Mutating a minibinder against an OmpR/PhoB-type domain

The target was an OmpR/PhoB-type domain-containing protein from the Terrabacteria group.

Target sequence: MELDPAAREVHKAGKPVELTYKEFELLKLLFSRRGVALTRDEILQAVWDYDYTGETRTVDMHVKALRQKLGEDIITTVRGVGYKMV

Starting binder sequence: MSPAEYLEAVAREDPELFLRLAAKVSDVEIARILRGLSPDEQARFAQAIIDNPERYSDEALEKMALAAPDIPSPQAHRIFRAIEEYFRRRQ

The predicted pose of the binder on its target:
Amino acid sequence: MELDPAAREVHKAGKPVELTYKEFELLKLLFSRRGVALTRDEILQAVWDYDYTGETRTVDMHVKALRQKLGEDIITTVRGVGYKMV
Amino acid sequence: MSPAEYLEAVAREDPELFLRLAAKVSDVEIARILRGLSPDEQARFAQAIIDNPERYSDEALEKMALAAPDIPSPQAHRIFRAIEEYFRRRQ
């Protein structure tokens, strides 16, 4: 996976991958914090407006979408904590 | 008419048909289409899902749920919440 935050581009095996705005923001957040497990609430606060999508399930749905698009191992679930990128 | 123009027209005129096709449309494209709809047109999507969510595949509903949060609209939020409520009830 090749991420360019400034260009808002991501590639898998040299091919561009299209993400929704929120999918890209989630990926960018985890990438900027690589090695650090973020809670679902921390991710919600950083990426989403609490007033509309304050449910942690939306984080899980977006992680699932990113795994489907970019590979199952790009985001690690840290049981009892949340998610990280290594 | 381009394929994109066709999907836009279906979304405006026949949201139930769009929902049956949505499994074959990317979440990015669905977000673009929803953003171009009026609040009333977005409300018709929410109502279609509230009324008969079982008519649509899980993949179609999942794509709608991924696309809707990109749109800063109360009616797009209703789409997301309708889908989440349906999945919650089924678990």

All structures and binding effects described here were computed by a model, not measured.

The first variant carried L66I, and neither it nor the parent, here the starting binder, was predicted to be the better binder. In the binder's fifth helix, L66 had rested against the target's H62 and A65, while isoleucine lay against E23, M61 and H62. A hydrophobic side chain of the same size seemed to serve equally well, and leucine stayed.

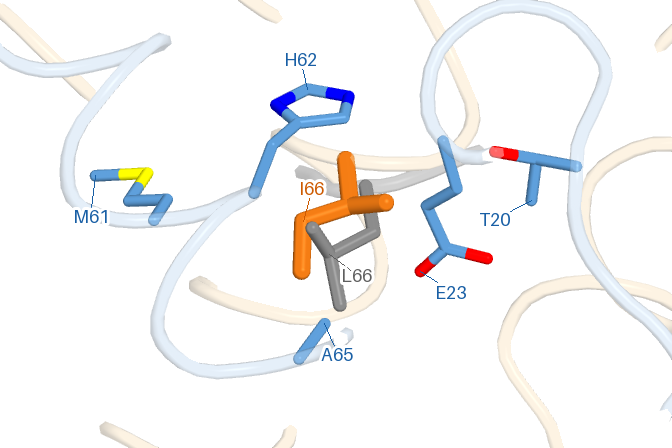
L66I beside target E23, M61, H62 and A65, with the old side chain in gray, the new one in orange and target residues in blue. These views use one predicted model apiece and draw its polar contacts as dashes; some don't hold up in repeat predictions, and the text doesn't count them.

The L66Q variant was predicted to bind far less tightly than the parent. The model could not place this binder reliably, so there were no new contacts to inspect. A polar amide was probably a poor substitute for leucine against the target's H62 and A65.

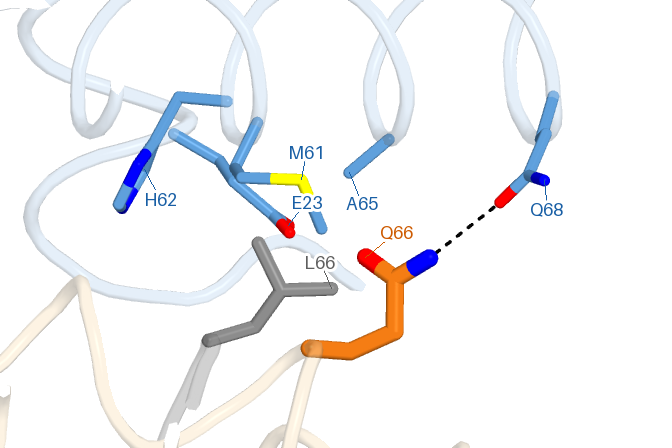
L66Q with target E23, M61, H62, A65 and Q68.

For P69S, further along the same helix, the prediction was a large gain. Proline had only grazed the target's K22, whereas serine made a hydrogen bond to the target's W48. Proline's side chain cannot form hydrogen bonds and restricts the backbone, so both the new hydroxyl and the added freedom may have helped. This variant became the parent.

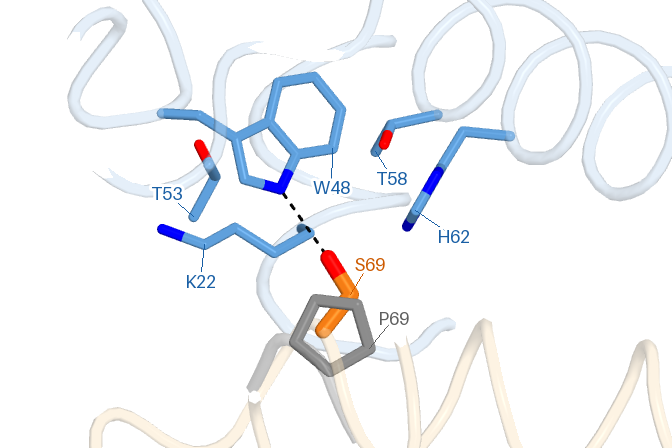
P69S with target K22, W48 and H62.

A binder carrying E62D, also in the fifth helix, underperformed the parent in predicted binding. Glutamate had formed a salt bridge with the target's K64, and the shorter aspartate paired with R57 instead. Keeping the charge was not enough, perhaps because reaching the target helix around K64 mattered more. The mutation was dropped.

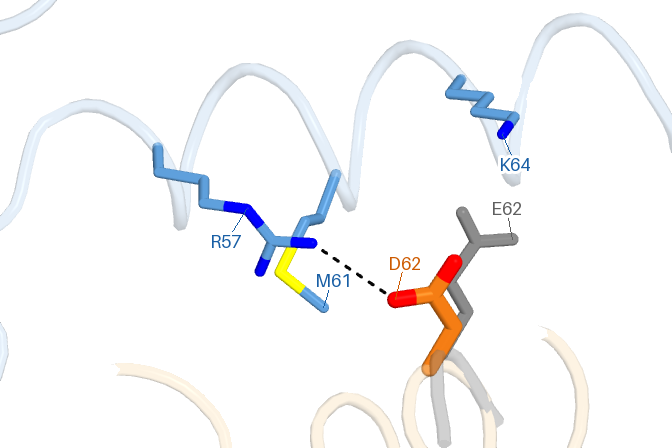
E62D with target R57, M61 and K64.

When L66Y and the loop mutation S73A were introduced together, modelled binding weakened sharply. Tyrosine kept leucine's contacts with the target's M61, H62 and A65 and added a hydrogen bond to E23, while position 73 went from brushing the target's Y52 to brushing Y50. The whole binder shifted, however: its D27 and V28 left the target's T20, and its E62 lost the salt bridge to K64. The bulky ring was a plausible cause, though this pair could not establish that.

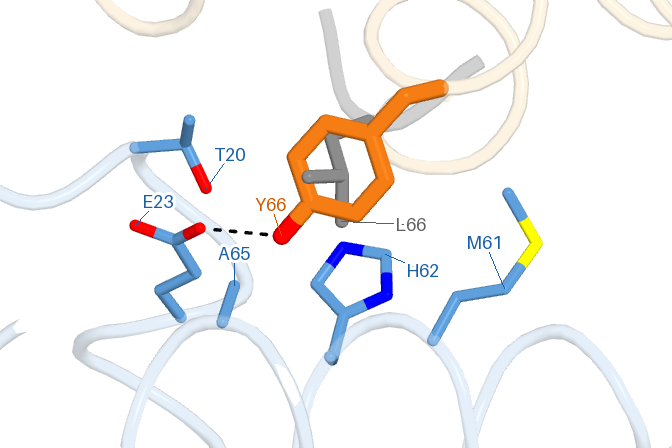
L66Y with target T20, E23, M61, H62 and A65.

D27Q with D70T was expected to weaken binding greatly. In the parent, D27 in the binder's third helix touched the target's T20 and formed a salt bridge with K69. D70, in the fifth helix, lay against the target's T20 and Y21 and hydrogen bonded to the backbone of Y21 and K22. With both carboxylates gone, no trustworthy pose emerged, and the blame could not be divided between them.

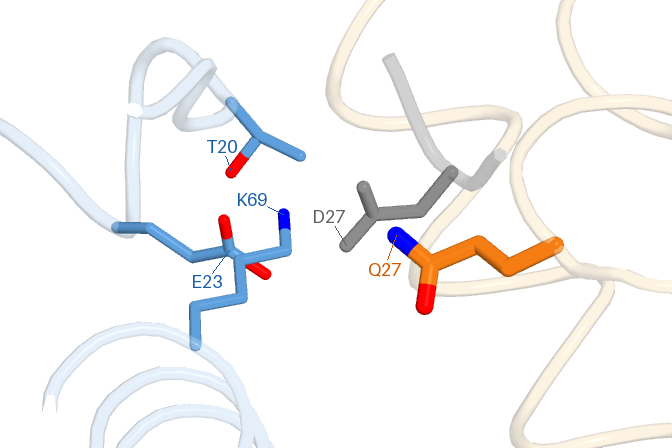
D27Q with target T20, E23 and K69.

Between the parent and a variant with D27N alone, the parent was by far the better predicted binder. Aspartate sat near the like charge of the target's E23, and asparagine removed that repulsion, hydrogen bonding to both E23 and K69. But the salt bridge was gone, and the binder's S69 switched from the target's W48 to H62. The charge pairing with K69 was apparently worth more than relief from E23.

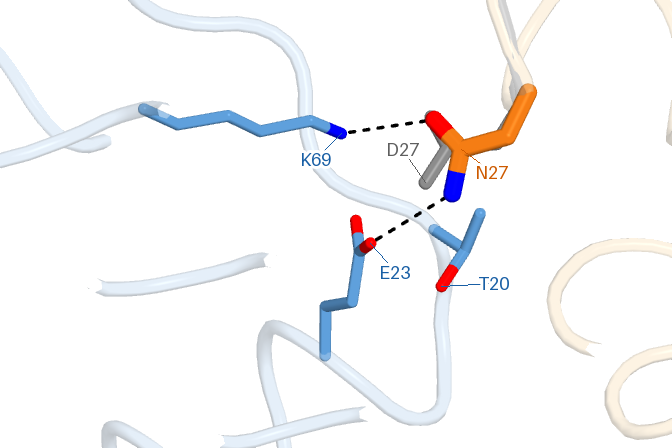
D27N with target T20, E23 and K69.

The R81L variant, altered in the binder's sixth helix, was predicted to bind about as tightly as the parent. Arginine had formed a salt bridge with E55 in a target loop, and leucine found no lasting contact. That bridge seemed to contribute little, as is common for charge pairs exposed to water. The parent was kept.

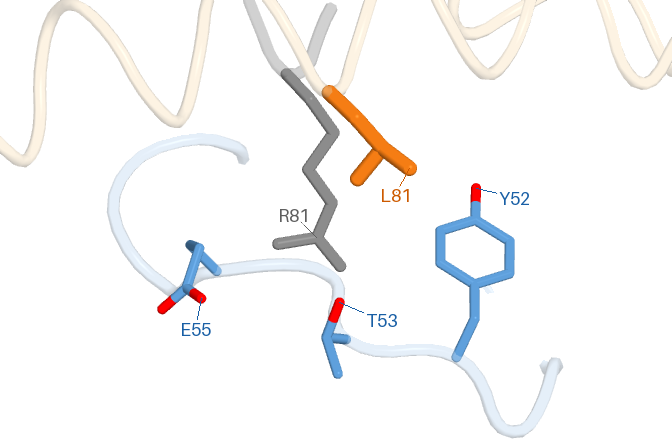
R81L with target Y52, T53 and E55.

The computed result for D70Q was a large loss. Glutamine still touched the target's T20 and hydrogen bonded to the backbone of K22, but it gave up Y21 and reached to H62. The binder's S69 again left W48 for H62. A short, charged carboxylate probably suited the backbone at the start of this target helix, where amide groups lack helical partners, better than a longer, neutral side chain.

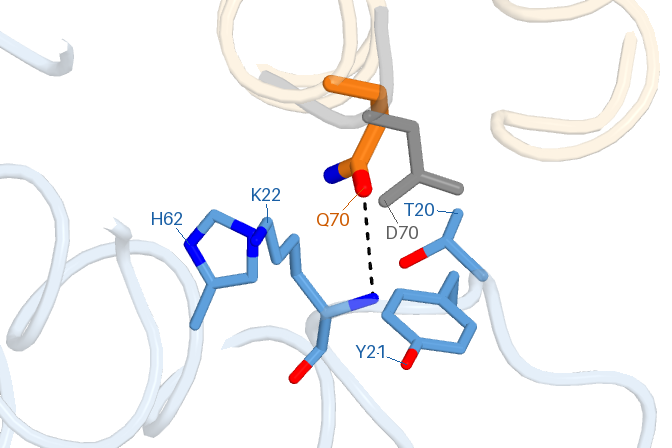
D70Q with target T20, Y21, K22 and H62.

With L66F, the binder fell far short of the parent in predicted binding. Phenylalanine retained the target's M61, H62 and A65 and added E23, but the pose moved much as it had with tyrosine. The binder's A31 and R35 came onto the target's T20 and Y21, while its D27 lost T20, E62 lost K64 and A65 lost M61. With no second mutation involved, this suggested that an aromatic ring was too large for the site.

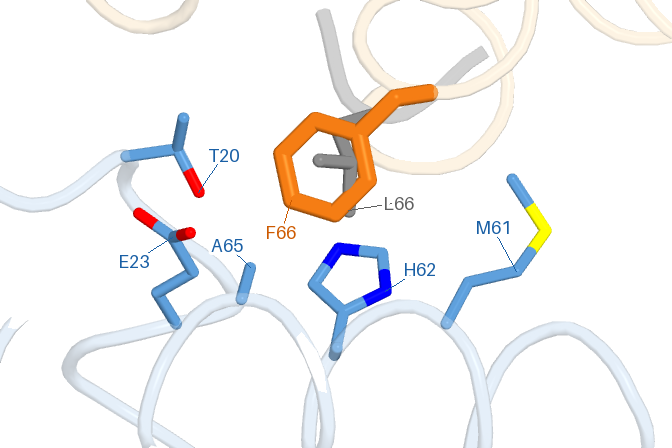
L66F with target T20, E23, M61, H62 and A65.

Introducing E62G and F87Q together weakened predicted binding. Glycine removed the salt bridge to the target's K64, and glutamine in the sixth helix lost phenylalanine's faint contact with the target's R57. Neither found a steady partner, and the binder's S69 traded W48 for H62. Glycine can also loosen a helix, but the two mutations' effects could not be separated.

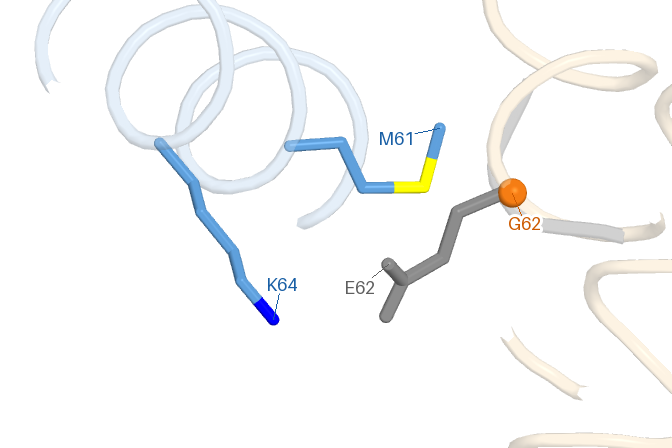
E62G with target M61 and K64.

D70S with E84Y was expected to cut binding substantially. Serine barely reached the target's T20, Y21 and K22 and lost aspartate's backbone hydrogen bonds. In the sixth helix, E84 had touched the target's R57 while sitting near the like-charged E55; tyrosine lay against both and hydrogen bonded to E55. The binder's S69 also moved from W48 to H62. The result fitted a need for aspartate at 70, without showing what tyrosine did alone.

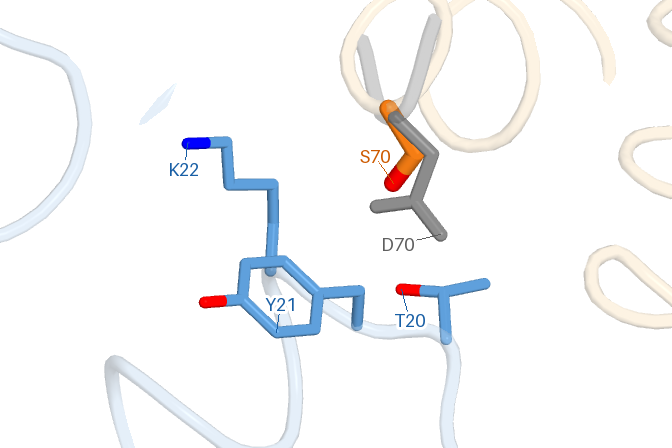
D70S with target T20, Y21 and K22.

Set against a variant with E62W and E84K, the parent was much the stronger predicted binder. Tryptophan exchanged the salt bridge for packing on the target's M61, K64 and A65, and lysine left R57 for a salt bridge with the target's E55. Both looked reasonable locally, but the binder's S69 lost its hydrogen bond to W48. The contacts did not reveal which mutation was responsible.

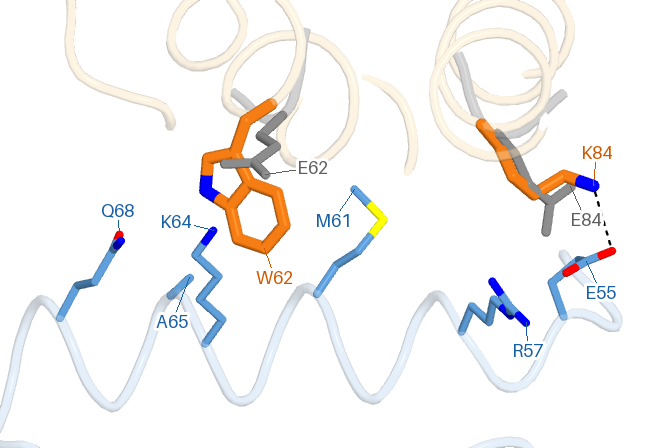
E62W and E84K with target E55, R57, M61, K64 and A65.

The R81Y variant bound about as tightly as the parent in the model. Tyrosine gave up the salt bridge to the target's E55, hydrogen bonded to the backbone of Y52 and leaned on T53. As with leucine, quite different chemistry made little difference, suggesting a tolerant position. Arginine stayed.

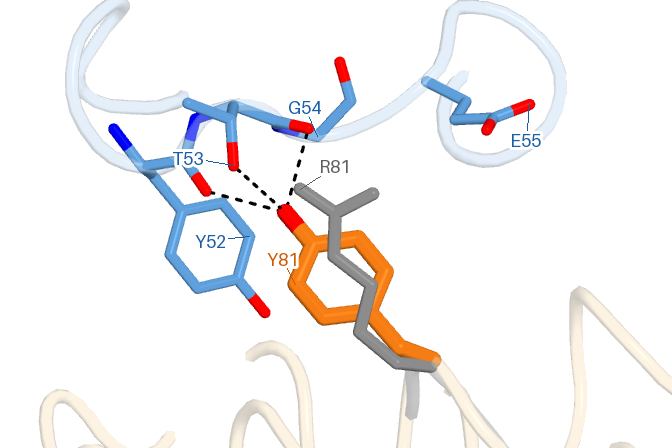
R81Y with target Y52, T53 and E55.

The prediction for E62F was a gain. In place of the salt bridge, phenylalanine lay across the target's M61, K64 and A65, where methionine, alanine and the hydrocarbon stem of lysine offer a ring a nonpolar surface. The binder's F80 also picked up the target's E55 and M61, and its R88 reached R57. Tryptophan had touched the same patch, so its larger size or the accompanying E84K may have accounted for that earlier loss. E62F joined P69S in the parent.

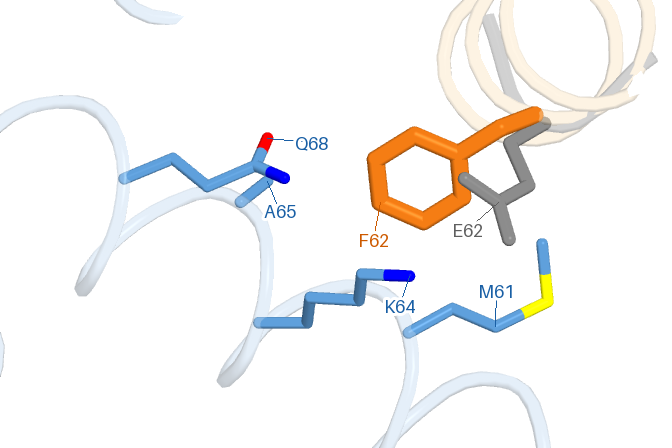
E62F with target M61, K64, A65 and Q68.

A binder carrying H77K and F80A, both in the sixth helix, outperformed this parent in predicted binding. Lysine rested on the target's Y52, as histidine had. Alanine gave up phenylalanine's packing on the target's E55, T58 and M61, and the binder's E84 lost its contact and salt bridge with R57. These losses did not explain the gain. Lysine may have suited the aromatic face of Y52, or removing a ring may have eased crowding, but neither mutation was tested alone. Both were kept.

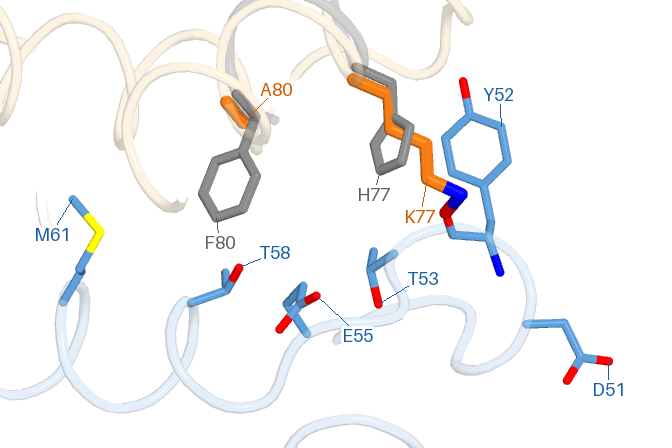
H77K and F80A with target Y52, E55, T58 and M61.

That variant was the best design overall. With E62F, P69S, H77K and F80A, it had a confidently modelled interface and was predicted to bind far better than the starting binder.

Final binder sequence: MSPAEYLEAVAREDPELFLRLAAKVSDVEIARILRGLSPDEQARFAQAIIDNPERYSDEALFKMALAASDIPSPQAKRIARAIEEYFRRRQ

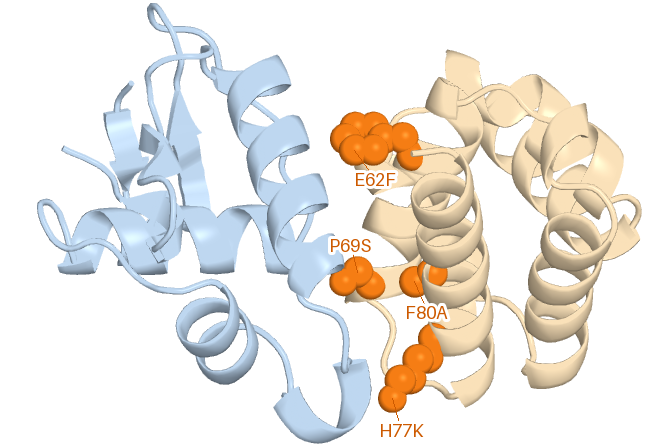
The final complex, with the target in pale blue, the binder in pale orange and side chains that differ from the start as orange spheres.

Against this target, the predictions favored a polar grip beside a snug hydrophobic patch. The grip came from binder aspartates at 27, paired with the target's K69, and at 70, against the backbone of Y21 and K22, along with serine at 69, hydrogen bonded to W48. The patch on the target's M61, H62, K64 and A65 preferred phenylalanine at binder position 62 and leucine or isoleucine at 66. In the sixth helix, K77 with A80 was favored as a pair, and position 81 accepted arginine, leucine or tyrosine.

The changes to avoid were neutralizing either aspartate, shortening the side chain at 62, and putting glutamine or an aromatic ring at 66. Extra local contacts were a poor guide to predicted binding when they came with a shifted pose or pulled the binder's S69 away from the target's W48.